A nanobody against the phosphocarrier protein HPr

The surface our nanobody covers is a largely helical face of HPr from Blastopirellula marina, with nonpolar side chains in the middle and charged ones around the rim. Every structure and binding effect here comes from computation, not measurement.

The target sequence is: MGGGRRRTYRRIDSAPRRLNRNLSVGEMTHQHATRRIVIKNQQGLHARPADAFVKLANQFQANVEIERDTLRVSGKSILDLLTLVAEQGVQLTIIADGPDAEAAADALAALVDTFVEEDEQPDTQPD

The starting nanobody is: QVKLQQSGGGLVQPGGSLRLSCAASESISNILMMGWYRQAPGNQRELVATITRRGTTTYADSVKGRFTISRDNAKNTVYLQMNNLEPGDTAVYYCNLIRVGRYLELESYWGQGTQVTVSS

Predicted starting complex, target first:
Amino acid sequence: MGGGRRRTYRRIDSAPRRLNRNLSVGEMTHQHATRRIVIKNQQGLHARPADAFVKLANQFQANVEIERDTLRVSGKSILDLLTLVAEQGVQLTIIADGPDAEAAADALAALVDTFVEEDEQPDTQPD
Amino acid sequence: QVKLQQSGGGLVQPGGSLRLSCAASESISNILMMGWYRQAPGNQRELVATITRRGTTTYADSVKGRFTISRDNAKNTVYLQMNNLEPGDTAVYYCNLIRVGRYLELESYWGQGTQVTVSS
């Protein structure tokens, strides 16, 4: 929902009806984006990186899927992501579709690049 | 912690231009996303524009073609160039930054807000 709530006009005269269509929100250019990524952290796509991925993906309106080989799952479901069993070295494809798909794919790929930082954390959790 | 310092707002006539700045206390080269939001009295805060680490931008339909988001990594600053301003653009504008913290925790930081008023 880019820009939040739908605007409603109560004009019933000769004004153009463009403003009353649901397409006023859907007139944003629809995008399709893909990004190939590699899981580089030692523990792979386990609960912690999967949770971060889902939280970031949920900031975007675009539909987000993750593909491993022939398996394609929702990138907004932690349980779906865990079913990929994406260990270190596994290649995945981020597939985004919607008004902010290019931004979503770009941001999510950048997040995946940070997963390797987990391998050097001195503690398992901050206070 | 990242501190965001905003500047550049003010009062302008319809059709005028303003440039907002948001300076971060740390490097922004590895930030996941930065953006501008706005809130008019009585309304919810709404997205205006975002820019990702790679430079991919997104704009609300209401500002597309009039506003431009950009970043300068050397100055750790994100900008919002606002042209052809309309009374409906009147709001407090907030800068936002999303980064990855320790243990892969996503962190969101907000600037203090800058008033923009478009009035004849």
């Amino acid at each position: 929902m880019g820009g939040g709530r739908r605007r409603t006009y109560r004009r019933i005269d000769s004004a153009p009806r463009r403003l009353n269509r649901n397409l006023s929100v859907g007139e944003m250019t629809h995008q399709h984006a893909t990004r190939r990524i590699v899981i580089k952290n030692q523990q792979g796509l386990h609960a912690r990186p999967a949770d971060a991925f889902v939280k970031l993906a949920n900031q975007f309106q675009a539909n987000v899927e993750i593909e491993r080989d022939t398996l394609r799952v929702s990138g907004k479901s932690i349980l779906d992501l865990l079913t990929l069993v994406a260990e270190q070295g596994v290649q995945l494809t981020i597939i985004a579709d919607g008004p902010d798909a290019e931004a979503a794919a770009d941001a999510l790929a950048a997040l995946v690049d940070t997963f390797v930082e987990e391998d050097e954390q001195p503690d398992t959790q901050p206070d | 912690q990242v501190k965001l310092q905003q500047s550049g707002g003010g009062l302008v006539q319809p059709g005028g231009s303003l440039r907002l700045s948001c300076a971060a206390s740390e490097s922004i080269s590895n930030i996941l996303m930065m953006g501008w939001y706005r809130q008019a009295p009585g309304n919810q805060r709404e997205l205006v524009a975002t820019i990702t680490r790679r430079g991919t931008t997104t704009y609300a339909d209401s500002v597309k073609g009039r506003f431009t988001i950009s970043r300068d990594n050397a100055k750790n600053t994100v900008y919002l160039q606002m042209n052809n301003l309309e009374p409906g653009d009147t709001a407090v504008y907030y800068c936002n930054l999303i980064r990855v913290g320790r243990y892969l925790e996503l962190e969101s930081y907000w600037g203090q807000g800058t008033q923009v008023t478009v009035s004849s």

Residues are numbered sequentially along each chain, not by an antibody scheme. All changes are in the nanobody, and each mutant is compared with the parent sequence, the best design up to that point.

1. We begin with L32->F/L106->A. L32, in CDR1, rests on HPr A110 and L111, and L106, in CDR3, on HPr K55 and L56. The mutant is predicted to impair binding severely. The nanobody adopts a different pose, with F32 on HPr L111 and T114, and A106 reaching only HPr A52. Added bulk at one site and lost reach at the other may both spoil the fit.

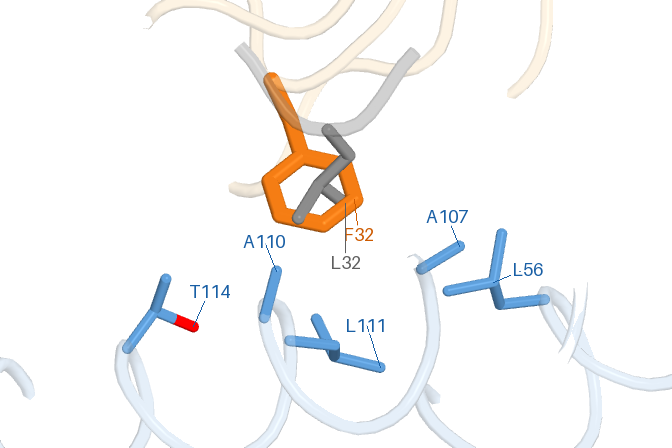
L32->F near HPr A110, L111 and T114, with the old side chain gray, the new one orange and target residues blue. These views use one predicted model apiece and draw its polar contacts as dashes; a bond that most other predictions lack is treated as absent in the text.

2. L32->T/G55->S replaces the same leucine, along with a CDR2 glycine that has no steady contact. We expect a much weaker binder. No reliable pose emerges, so we can only guess that small, polar threonine covers the nonpolar patch poorly, or that the loop needs glycine's flexibility.

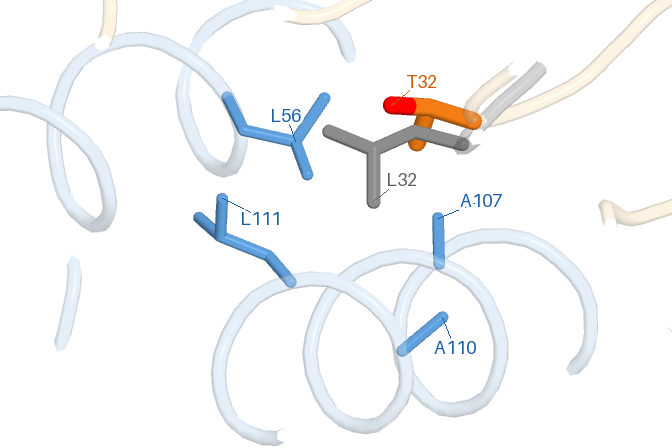
L32->T beside HPr L56, A107, A110 and L111.

3. V100->I/L106->M alters two CDR3 residues, the valine lying on HPr T114 and the leucine on HPr K55 and L56. These conservative changes are predicted to impair binding greatly. The pose shifts, I100 moves to HPr L111, and M106 keeps the leucine's partners. The contacts do not explain so large a loss.

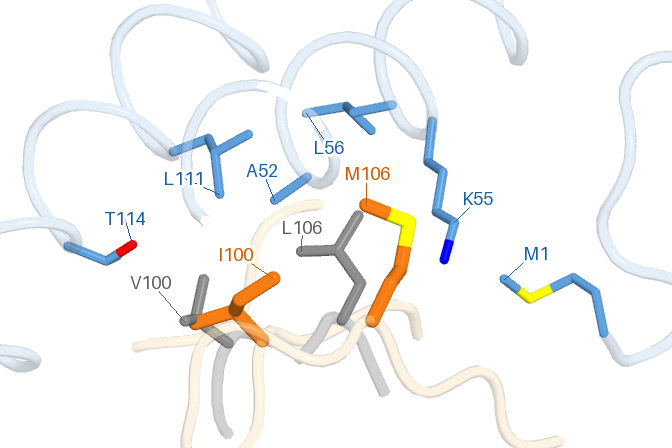
V100->I and L106->M with HPr K55, L56, L111 and T114.

4. V100->L/Y103->G lengthens that valine and removes a CDR3 tyrosine lying against HPr R48, Q121, Q125 and P126. The result is expected to be a far weaker binder. In a shifted pose, L100 touches HPr L111 and T114, while G103 only grazes R48. Losing the ring's broad contact may be costly in this parent.

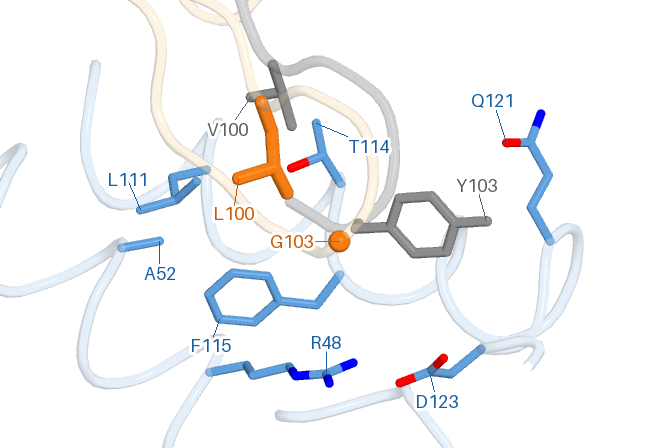
V100->L and Y103->G with HPr R48, L111, T114 and Q121.

5. Next comes R54->H/L104->D. R54, in CDR2, lies on HPr D106, near the like-charged R35; L104, in CDR3, nestles against HPr R48, P49 and F115. Predicted binding is badly impaired. H54 hardly reaches D106, and D104 sits against HPr F115 and E118, close to D119. An acid probably suits this partly greasy, partly acidic spot poorly.

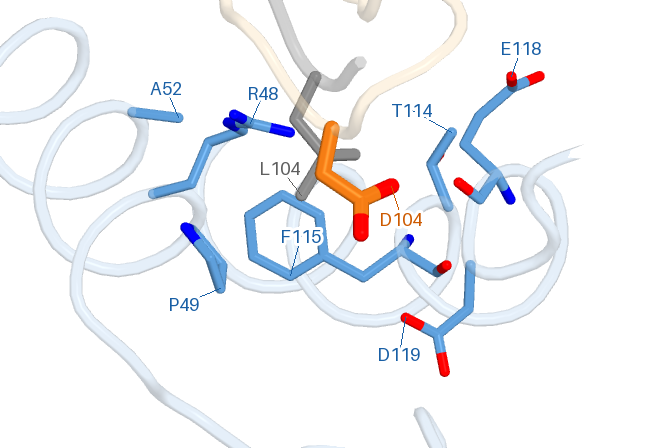
L104->D among HPr R48, P49, F115, E118 and D119.

6. L104->A/L106->M shortens the leucine on HPr R48, P49 and F115 and swaps the one on HPr K55 and L56. This mutant is expected to be a much weaker binder. It has no dependable pose, perhaps because the two leucines together anchor CDR3.

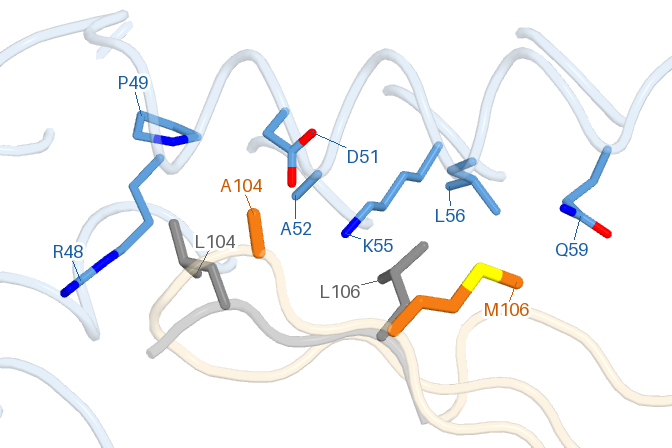
L104->A and L106->M, laid onto the parent's pose, near HPr R48, P49, K55 and L56.

7. Y103->G/L104->Y removes the ring lying on HPr R48 and the C-terminal tail, and puts one in place of the leucine on HPr P49 and F115. The pair is predicted to impair binding. Y104 keeps the leucine's partners, adds HPr E118 and hydrogen-bonds to D119, but G103 makes only glancing contacts. The gains at 104 may not cover the loss next door.

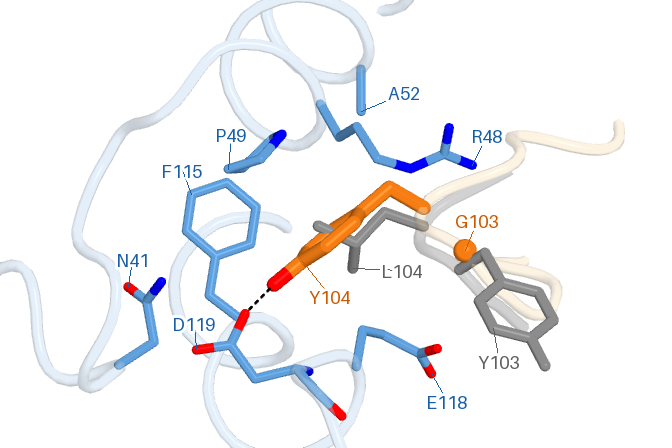
Y103->G and L104->Y with HPr R48, P49, F115, E118 and D119.

8. Y103->G/L104->G strips both side chains, which share HPr R48 as a partner. We expect a far weaker binder. The backbone of G103 hydrogen-bonds to R48, but G104 merely brushes HPr R48 and A52. The comparison with the previous mutant suggests that bulk at 104 matters.

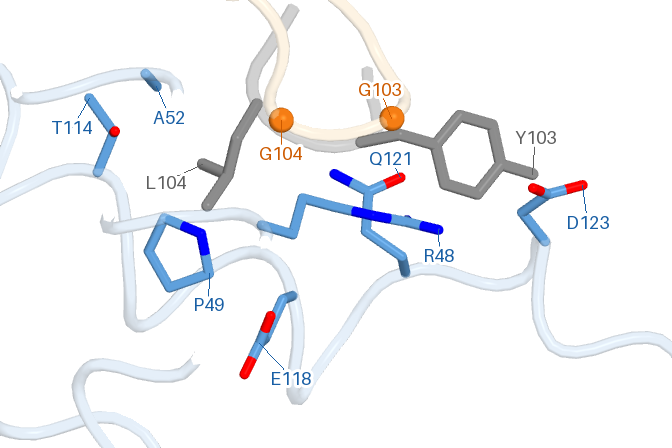
Y103->G and L104->G near HPr R48, P49 and A52.

9. In T58->D/L104->Y, a CDR2 threonine touching HPr D100 becomes an acid, and the leucine on HPr R48, P49 and F115 becomes tyrosine. This is predicted to improve binding, and the mutant becomes the parent sequence. In a shifted pose, Y104 keeps those partners, adds HPr E118, and hydrogen-bonds to N41 and D119. D58 sits beside HPr D100 despite their like charges. A ring with a polar tip plausibly suits the mixed site around 104, though neither change is tested alone.

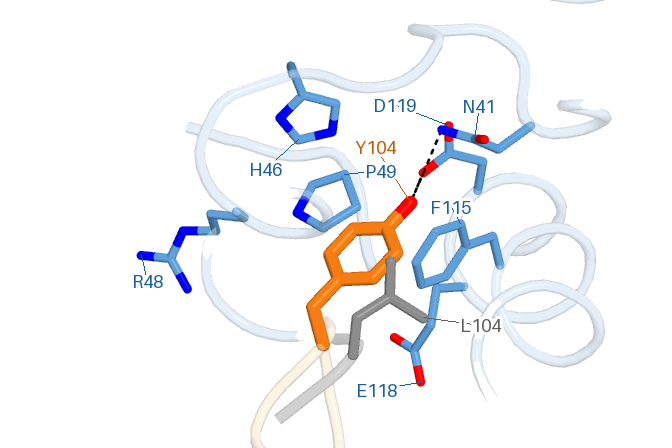
L104->Y among HPr N41, R48, P49, F115, E118 and D119.

10. Y104->G/L106->F removes that tyrosine with its hydrogen bonds and enlarges the leucine, now on HPr A52, K55 and L56. The mutant is expected to be a much weaker binder. It docks differently, with G104 scarcely touching HPr K55 and F106 on HPr L56 and Q59. CDR3 seems to have lost its anchorage.

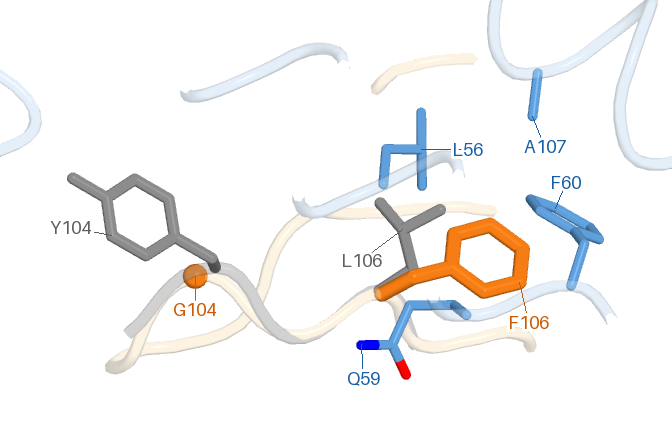
Y104->G and L106->F, with the parent laid onto the new pose, near HPr L56, Q59 and F60.

11. We return to V100->L/Y103->G. In this parent, V100 only skims HPr L111 and T114, and Y103 hydrogen-bonds to HPr E118 through its backbone. Predicted binding is essentially unchanged, so the parent stays. L100 spreads over HPr L111, T114, F115 and E118, and G103 keeps the backbone bond. The same pair is costly in mutant 4; with Y104 and D58 present, the ring at 103 appears less important.

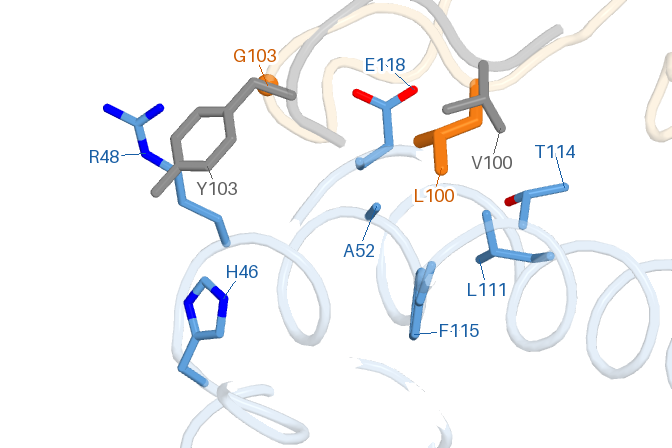
V100->L and Y103->G with HPr L111, T114, F115 and E118.

12. V100->L/S108->D pairs the same valine change with one at a CDR3 serine lacking steady contact. We expect a binder about as strong as the parent, which we keep. L100 lies on HPr L111, T114 and F115, and D108 meets HPr I12. Extra contact evidently need not improve the prediction.

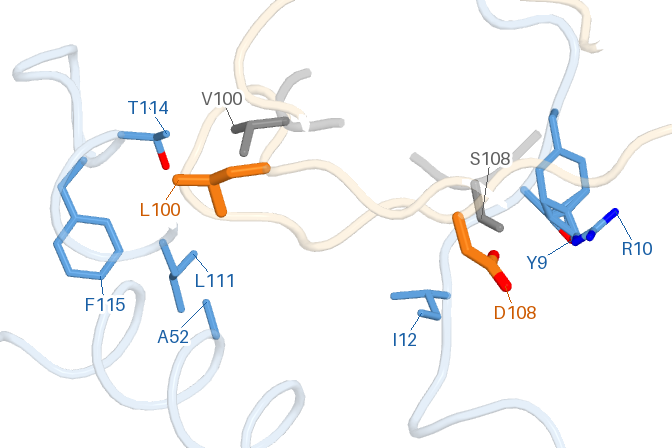
V100->L and S108->D with HPr I12, L111, T114 and F115.

13. I98->R/Y103->L changes a CDR3 isoleucine resting on HPr Q59 and the tyrosine whose backbone bonds to HPr E118. Binding is predicted to be impaired. R98 hydrogen-bonds to Q59, while L103 keeps the backbone bond and touches HPr R48. These contacts offer no clear reason, although a charge at 98 may be hard to accommodate.

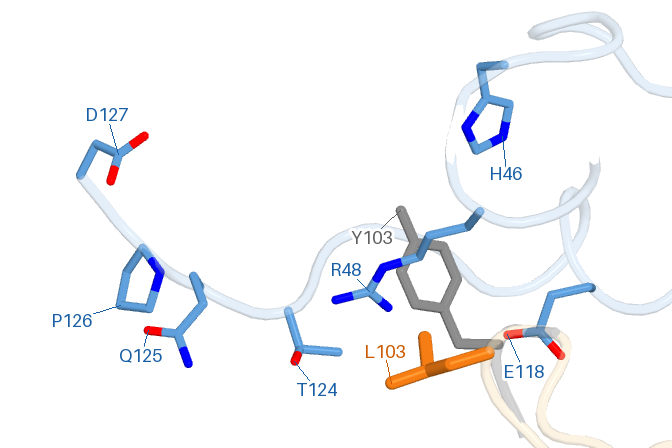
Y103->L near HPr H46, R48 and E118.

14. D58->T/Y104->G restores the threonine beside HPr D100 and removes the tyrosine spanning HPr N41, R48, P49 and F115. The expected result is a far weaker binder. Both new residues make only faint contacts, and nanobody Y103 loses its bond to HPr E118. Once more, the empty site at 104 is the likely cause.

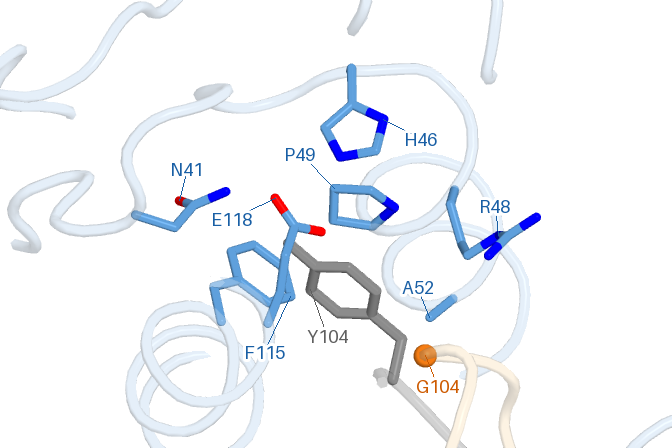
Y104->G among HPr N41, R48, P49, F115 and E118.

15. I28->V/R53->S trims a CDR1 residue with no steady contact and a CDR2 arginine that lies on HPr A110 and forms a salt bridge with D113. The mutant is predicted to improve binding and becomes the parent sequence. V28 stays clear of the target, and S53 just grazes A110. The pose shifts, nanobody V100 settles onto HPr L111, and nanobody R54 now pairs with D113. One arginine may be enough here, though either change could be responsible.

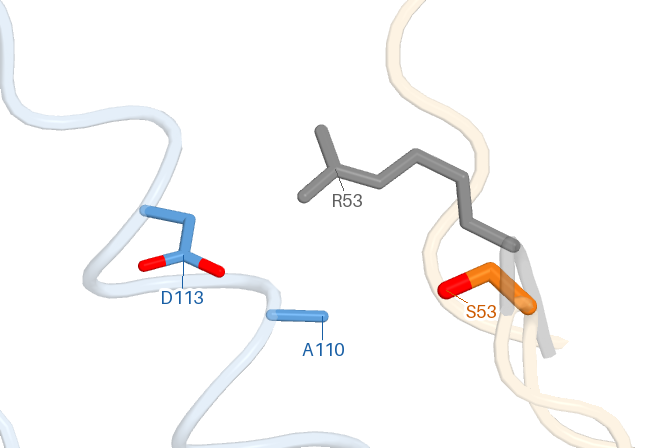
R53->S beside HPr A110 and D113.

16. M33->G/R102->Y removes a CDR1 methionine resting on HPr F60 and replaces a CDR3 arginine with no steady partner. We expect a much weaker binder. G33 loses contact, Y102 reaches HPr P122 and P126, and nanobody Y104 lets go of HPr E118. Touching the tail probably cannot make up for uncovering F60.

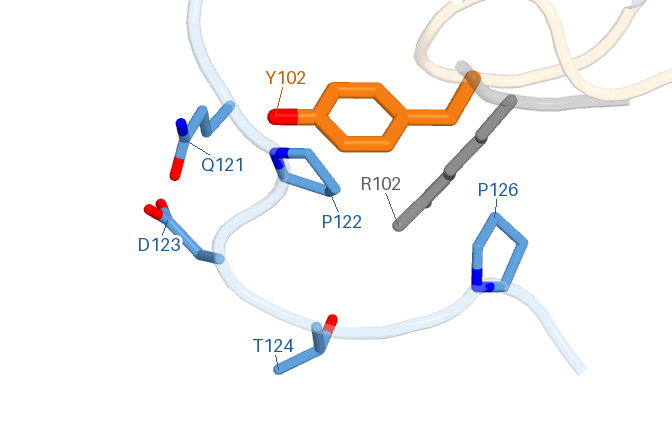
R102->Y near HPr Q121, P122 and P126.

17. In R54->F/Y103->E, the arginine lies on HPr D106 and A109, close to R35, and pairs with D113, while the tyrosine's backbone now bonds to HPr R48. Predicted binding is about the same, and the parent stays. F54 lies on HPr R35, D106, A109 and A110, and E103 forms a salt bridge with R48. These gains may offset the lost bridge to D113.

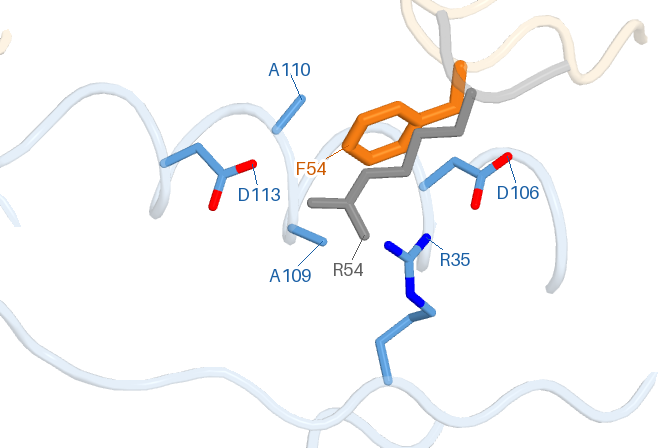
R54->F with HPr R35, D106, A109, A110 and D113.

The best design overall is mutant 15, carrying I28->V/R53->S/T58->D/L104->Y, and it is expected to be a much stronger binder than the starting nanobody. In its confidently modelled interface, D58 also forms a salt bridge with HPr R17.

Its sequence is: QVKLQQSGGGLVQPGGSLRLSCAASESVSNILMMGWYRQAPGNQRELVATITSRGTTDYADSVKGRFTISRDNAKNTVYLQMNNLEPGDTAVYYCNLIRVGRYYELESYWGQGTQVTVSS

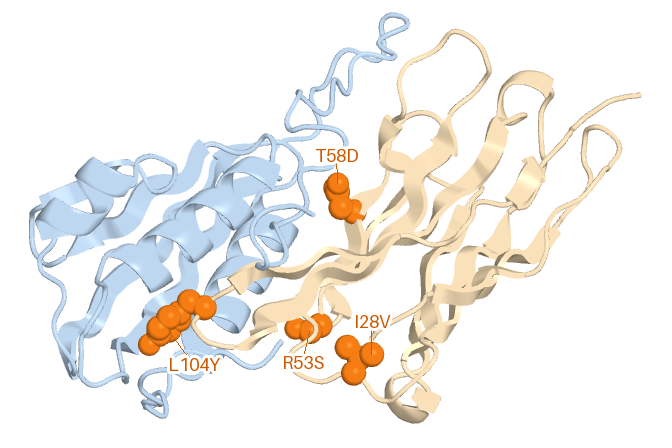
The final complex, with HPr pale blue, the nanobody pale orange and side chains that differ from the start as orange spheres.

So what does this target want? The predictions favor a large side chain at nanobody position 104, with the best designs using tyrosine to cover HPr R48, P49 and F115 and hydrogen-bond to N41. They also favor keeping the nonpolar contacts of L32 on HPr A110 and L111, M33 on HPr F60, and L106 on HPr A52, K55 and L56. Because changes come in pairs, these assignments remain inferences.

The rim appears more forgiving. Serine at 53 and aspartate at 58 fit, and the nanobody's T52 and T56 lie along HPr A103 and D106. With Y104 and D58 in place, the paired changes tolerate leucine at 100, glycine or glutamate at 103, and phenylalanine at 54. The predictions argue against glycine, alanine or aspartate at 104, against removing the side chain at 33, and against replacing the leucines at 32 and 106, even conservatively.